Researcher: The target is a flagellar FlbD family protein from Ruminococcus, possibly one domain of it: YTTEKEKCQMEITLTDMDGIRFQVATALIKEFHARGDHTEVRLFDGSRFGVREAPAEILNKISEVSNETA

The starting design is a 94-residue minibinder: DKELKYAIVPERNGKDNDTSILRVRVLFLLNGKYVQVGDFTLDIRKDIVTDTKTITITVDGVKYEVLIKITYDKKEKELRLTHTVKNLSEEELQ

Predicted starting complex, target first:
Amino acid sequence: YTTEKEKCQMEITLTDMDGIRFQVATALIKEFHARGDHTEVRLFDGSRFGVREAPAEILNKISEVSNETA
Amino acid sequence: DKELKYAIVPERNGKDNDTSILRVRVLFLLNGKYVQVGDFTLDIRKDIVTDTKTITITVDGVKYEVLIKITYDKKEKELRLTHTVKNLSEEELQ
């Protein structure tokens, strides 16, 4: 809680297979794995969905929001 | 102010003739508990469509009123969520 505008809500934008952009709080993401032409994202509640971003891109987005307030 | 951690997850809907409808599931994390708000159904033929739901939830004995507003912007192909959280126990309703 070190910044004046710390974003306690750390979220990333992902793109579904229809091209719709949406937001997911990183705290909700359990895991993600490449599945051929998409990445399967699993949330801690058991939800699963496909996204266009590659796993490496998702890792980069997560890192960016984790470091953006530092 | 209290900000909720959330996920907005579009669900594949209308593989056939229902491509004009987008179902959206909203998941909140409130005080360490997952709260599923349920599904919203949006008419994505519109340039901008908004759906709103108000729920009352109790977490650890505290009542909250949560206003959830989902907006789909067709031009940007983007879902947005805004929320307002009101602590009903602290505000002392009249």

Where do they meet?

Modeller: Every structure and binding effect here is computed, not measured. The binder's first and sixth strands form backbone hydrogen bonds with the target strand running from R21 to A25. Binder side chains cover a hydrophobic patch that includes target I20, F22, V24, L28 and F49, with charged target residues such as E11, R21 and D45 around it. This design is our first reference.

Researcher: What happens with Y72E and L79W?

Modeller: Both original residues rest on target I20. Binder L79 also touches target F22, and its backbone bonds to R21 and Q23. Computed binding goes down sharply, and the mutant has no reliable pose. A charge beside a hydrophobic patch or an oversized ring could each be responsible.

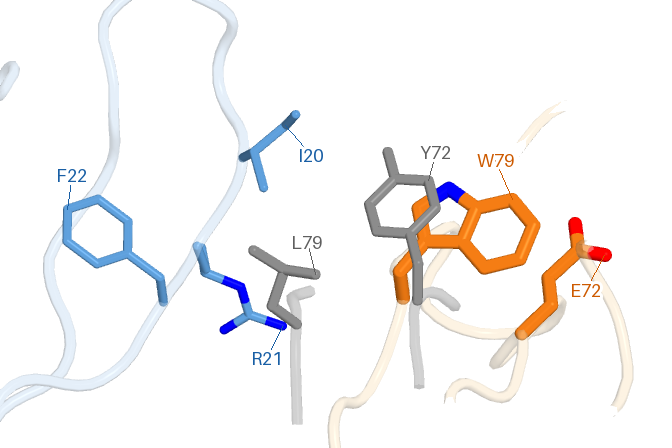
Y72E and L79W, overlaid on the earlier pose near target I20, R21 and F22, with old side chains gray, new ones orange and target residues blue. Dashes in these pictures mark polar contacts in a single prediction; the text counts only contacts that most of the models share.

Researcher: And K5P with I8V?

Modeller: Binder K5, in a loop, lies against target A27, while I8 pairs its backbone with target Q23. Computed binding goes up a lot, so this mutant becomes the reference. V8 keeps the pairing, and P5 only grazes target A25 and L28. The gains appear elsewhere: binder V9 reaches target F22, P10 reaches I20, and L27 reaches L43. Proline may stiffen the entry to the first strand and help it seat, though neither substitution is tested alone.

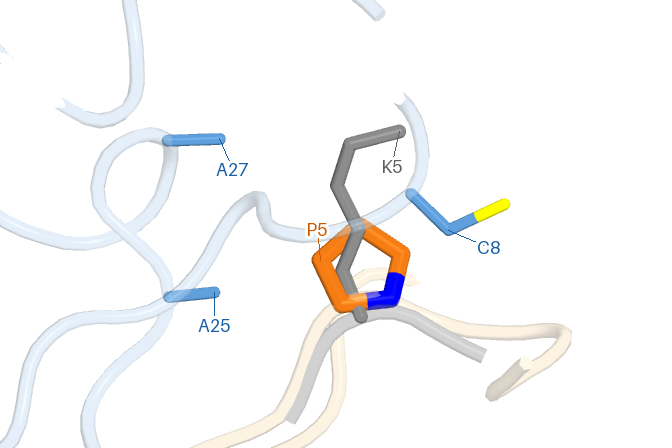
K5P beside target C8, A25 and A27.

Researcher: What about A7I and V8N?

Modeller: Binder A7 sits on target V24, next to the backbone bond from V8 to target Q23. Here computed binding drops steeply. Both new residues make only glancing contact, and that bond disappears, along with the one from binder Y6 to target A25. Extra bulk at 7, or asparagine's weaker strand preference, probably upsets the pairing.

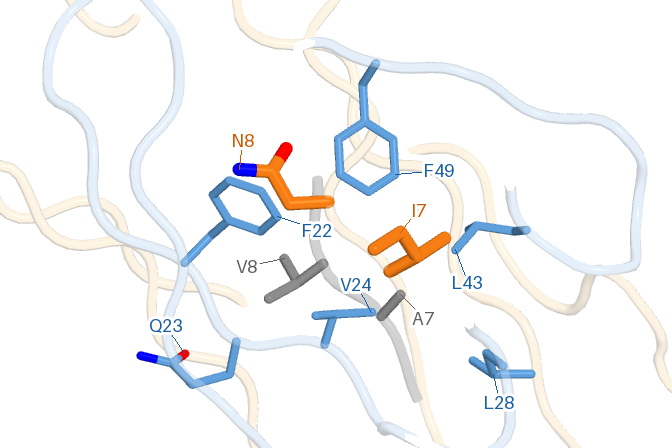
A7I and V8N among target F22, Q23, V24, L28, L43 and F49.

Researcher: How does the mutant with N13D and Y72G fare?

Modeller: Binder N13 has no lasting target contact, and Y72 leans on target I20. The result is a large fall in computed binding. Neither new residue holds on to the target, and binder K77 loses its hydrogen bond to the backbone of target D18. As with glutamate, removing the ring at 72 may leave I20 less covered or weaken the binder's sheet.

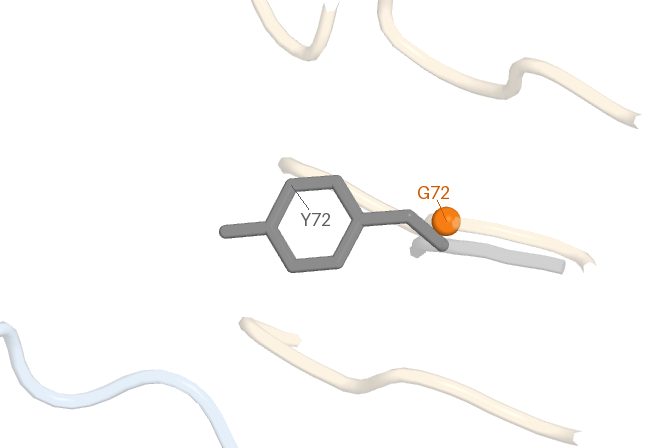
Y72G, with the old binder overlaid on the new pose and no target residue near enough to draw.

Researcher: Take L27Q with R80K.

Modeller: Binder L27 touches target L28, L43 and D45, while R80 just brushes target Q23. Computed binding holds about level, and the reference stays. Q27 gives up L43 but hydrogen-bonds to D45, perhaps an even trade where hydrophobic and polar surface meet. K80 remains peripheral.

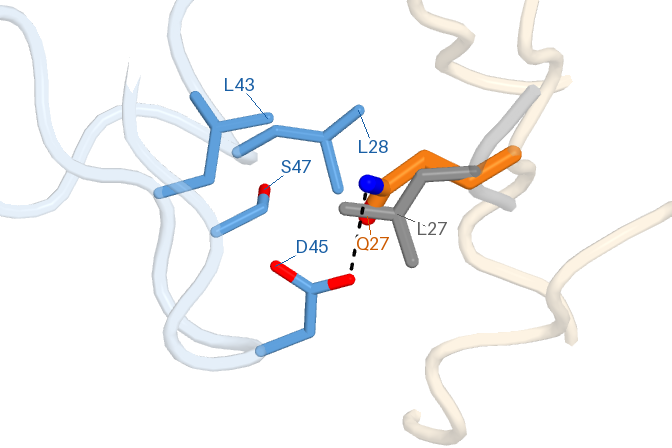
L27Q with target L28, L43, D45 and S47.

Researcher: What do L29I and E76D do?

Modeller: Binder L29 skims target A27 and L28, and E76 makes a backbone hydrogen bond to target R21. Computed binding goes down. D76 keeps the bond and I29 sits more firmly on both helix residues, but binder L27 loses target L28 and L43. The branched isoleucine may shift the neighbouring packing.

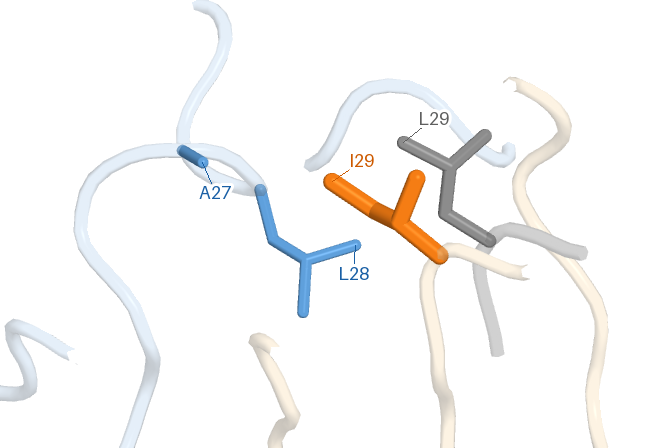
L29I next to target A27 and L28.

Researcher: And L27T together with E78P?

Modeller: That replaces the leucine on target L28, L43 and D45, and a glutamate that forms a salt bridge with target R21. There is little change in computed binding. T27 hydrogen-bonds to D45, as glutamine did, while P78 hardly meets R21. The salt bridge seems dispensable, perhaps because water competes for such charges.

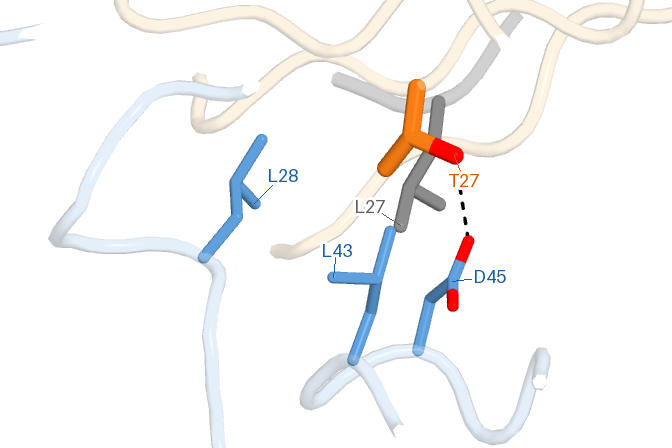
L27T near target L28, L43 and D45.

Researcher: What comes of P5W and R80S?

Modeller: Binder P5 lightly touches target A25 and L28, and R80 is at the fringe of target Q23. Computed binding goes down heavily. W5 spreads across target Q9, A25, A27 and L28, yet binder V9 loses target F22, and L27 loses L28 and L43. Since S80 stays peripheral, the likelier cause is the tryptophan, whose contacts may come at the expense of central packing.

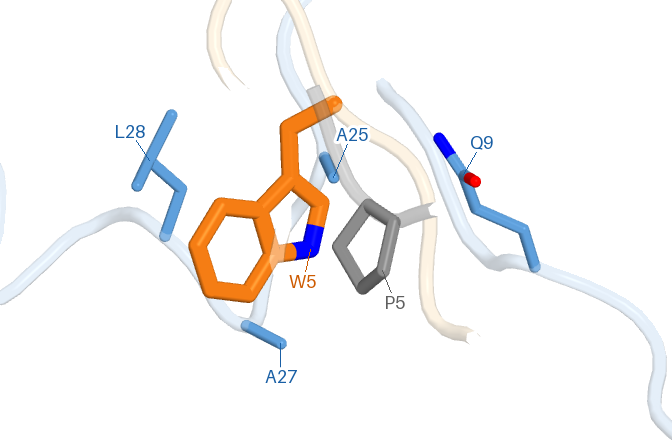
P5W against target Q9, A25, A27 and L28.

Researcher: Suppose A7L is paired with L29I.

Modeller: Binder A7 contacts only target V24, and L29 grazes target A27 and L28. This mutant takes computed binding far down. L7 reaches target V24, L28, L43 and F49, and I29 meets L28, but binder V9 and P10 lose target F22 and I20, respectively. Leucine may prop the strand away from the surface, although I29 could contribute.

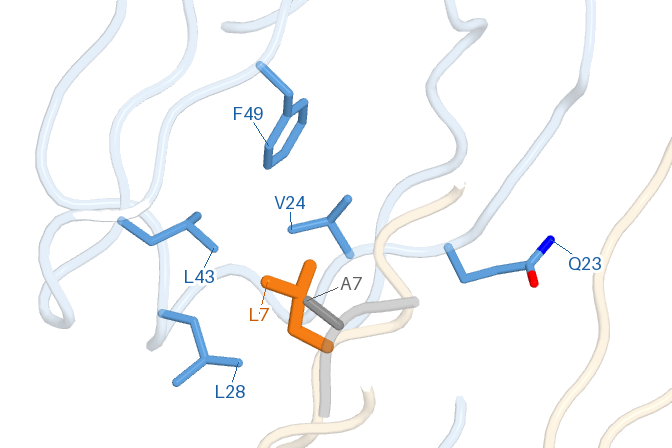
A7L among target Q23, V24, L28, L43 and F49.

Researcher: How about L27F and Y34V?

Modeller: Binder L27 lies on target L28, L43 and D45, and Y34, on the next strand, on target L28 and F44. Computed binding goes up, and both substitutions pass into the new reference. F27 covers target L43, D45 and S47, while V34 keeps the tyrosine's partners and adds D45. Binder R25 also gains a hydrogen bond to the backbone of target R48. Shrinking one side chain may make room for the other's ring, so the credit belongs to the pair.

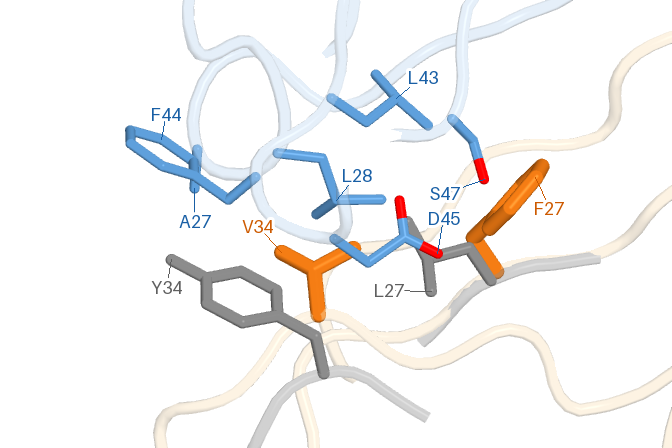
L27F and Y34V with target A27, L28, L43, F44, D45 and S47.

Researcher: What follows from A7S and F28E?

Modeller: Binder A7 rests on target V24, and binder F28 makes faint contact with target L28. Computed binding declines. S7 keeps V24 and bonds to the backbone of target A25, E28 has no steady partner, and binder V9 loses target F22. Even a small hydroxyl may disturb this snug, nonpolar spot, or losing the phenylalanine may matter.

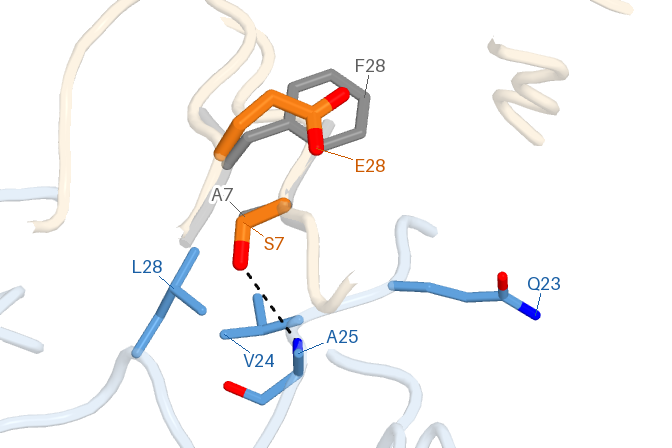
A7S and F28E near target Q23, V24, A25 and L28.

Researcher: And E78L with R80T?

Modeller: Binder E78 has the salt bridge to target R21, and R80 only brushes target Q23. Computed binding stays much the same. L78 lies against R21, and binder E76 takes up a salt bridge with it, which may compensate. T80 remains marginal.

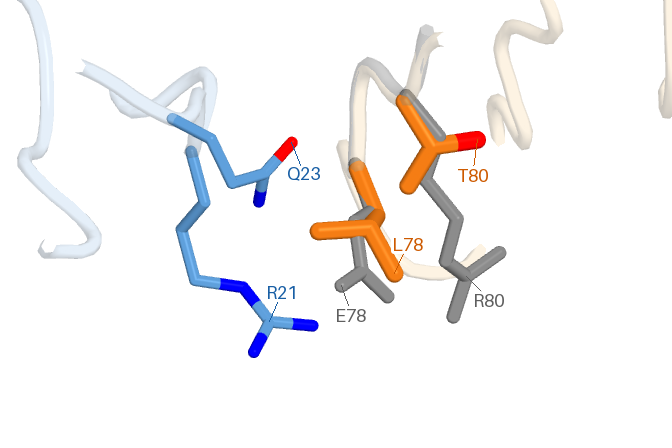
E78L and R80T beside target R21 and Q23.

Researcher: What is the effect of L4H and A7V?

Modeller: Binder L4 grazes target Q9, and A7 is on target V24. Computed binding goes down. H4 finds no stable contact. V7 adds target L28 and F49, but binder Y6 loses its packing on target E11 and Q23, and V9 leaves F22. Even valine may be enough to unsettle the strand.

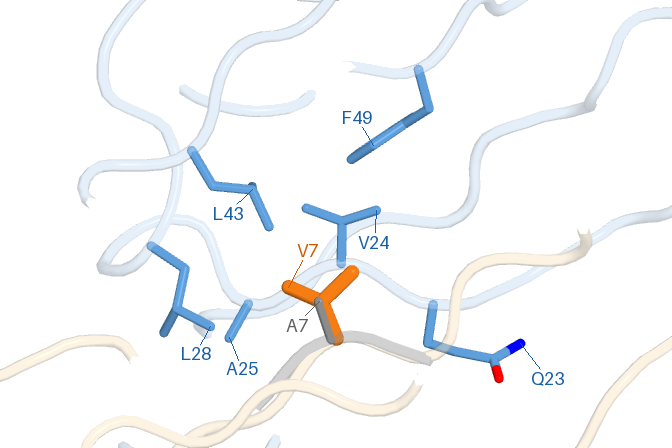
A7V surrounded by target Q23, V24, A25, L28, L43 and F49.

Researcher: What about Y6F and R23S?

Modeller: Binder Y6 hydrogen-bonds to target E11, lies against E11 and Q23, and pairs its backbone with A25. Binder R23 has no regular target contact. Computed binding barely moves. F6 retains only the backbone bond and S23 stays clear of the target, suggesting that the tyrosine's hydroxyl adds little.

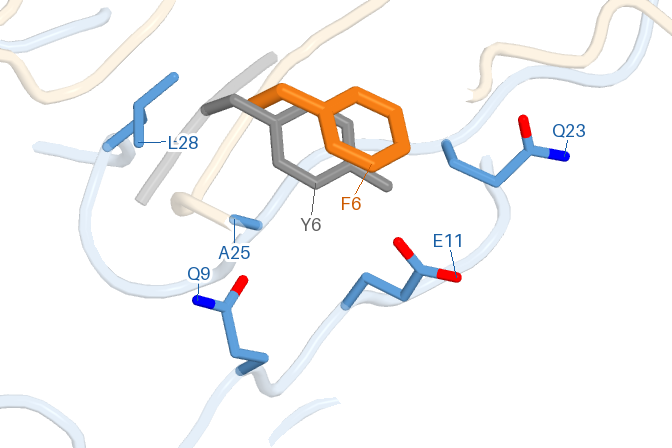
Y6F with target Q9, E11, Q23, A25 and L28.

Researcher: And if Y6F comes with K77R?

Modeller: Binder Y6 has those same contacts, while K77 touches target G19 and bonds to the backbones of target D18 and R21. Again computed binding is about unchanged. F6 keeps its bond to target A25, and R77 keeps both hydrogen bonds, though not G19. Either long, basic side chain appears to serve.

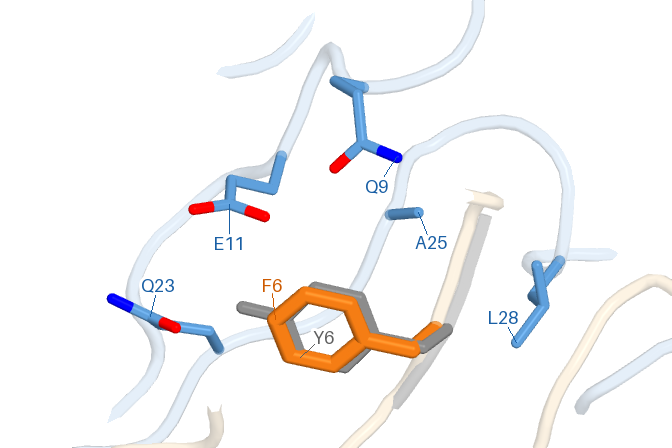
Y6F in this mutant, near target Q9, E11, Q23, A25 and L28.

Researcher: How do A7M and E78D turn out?

Modeller: They replace the alanine on target V24 and the glutamate bridging to target R21. Down goes computed binding, by a wide margin. M7 reaches target V24, L28, L43 and F49, but binder Y6 and F27 lose packing, and D78 scarcely touches the target. Other mutants tolerate losing E78, so crowding by methionine is the likelier cause.

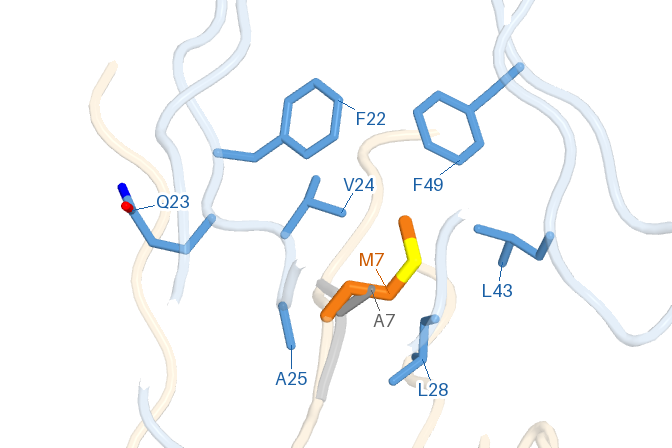
A7M among target F22, Q23, V24, A25, L28, L43 and F49.

Researcher: And K77R with R80T?

Modeller: Binder K77 contacts target D18, G19 and R21, and R80 skims target Q23. Computed binding shows no real shift. R77 preserves the hydrogen bonds and trades G19 for I20, while T80 stays at the fringe, so the important contacts seem intact.

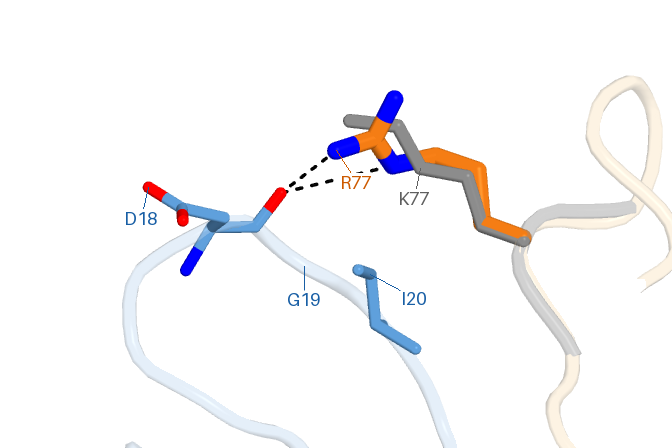
K77R beside target D18, G19 and I20.

Researcher: Which design is best overall?

Modeller: The one carrying K5P, I8V, L27F and Y34V, with a confidently predicted interface and computed binding far above the start: DKELPYAVVPERNGKDNDTSILRVRVFFLLNGKVVQVGDFTLDIRKDIVTDTKTITITVDGVKYEVLIKITYDKKEKELRLTHTVKNLSEEELQ

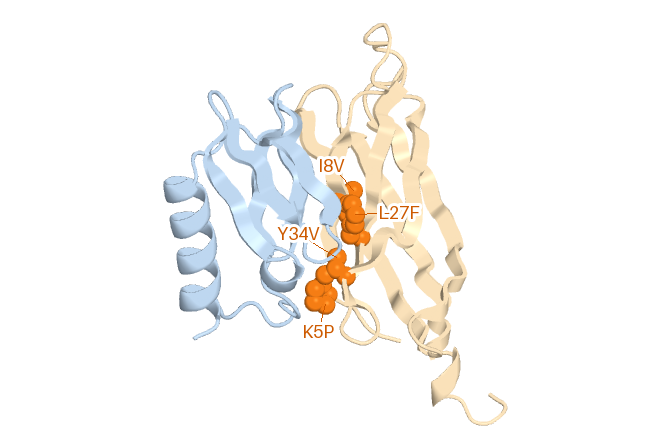
The final complex, with the target pale blue, the binder pale orange and side chains that differ from the start as orange spheres.

Researcher: What does this target want from a binder?

Modeller: The predictions favor intact backbone pairing, from binder positions 6 and 8 to target A25 and Q23, and from 77 and 79 to target R21. They favor proline at 5, valine at 8 and alanine at 7, facing target V24. Every mutant replacing that alanine loses ground, though always with a second substitution.

Nonpolar side chains carry the packing: binder V9, P10, L22, Y72 and L79 over target I20, F22 and F49, and binder F27 with V34 over target L28, L43, F44 and D45. Binder positions 78 and 80 are more forgiving, 6 accepts tyrosine or phenylalanine, and 77 accepts lysine or arginine.

The predictions argue against bulk at 5 or 7 and against removing the ring at 72, and give reason for caution with isoleucine at 29. A side chain that touches more of the target is no gain if its neighbours lose their seating.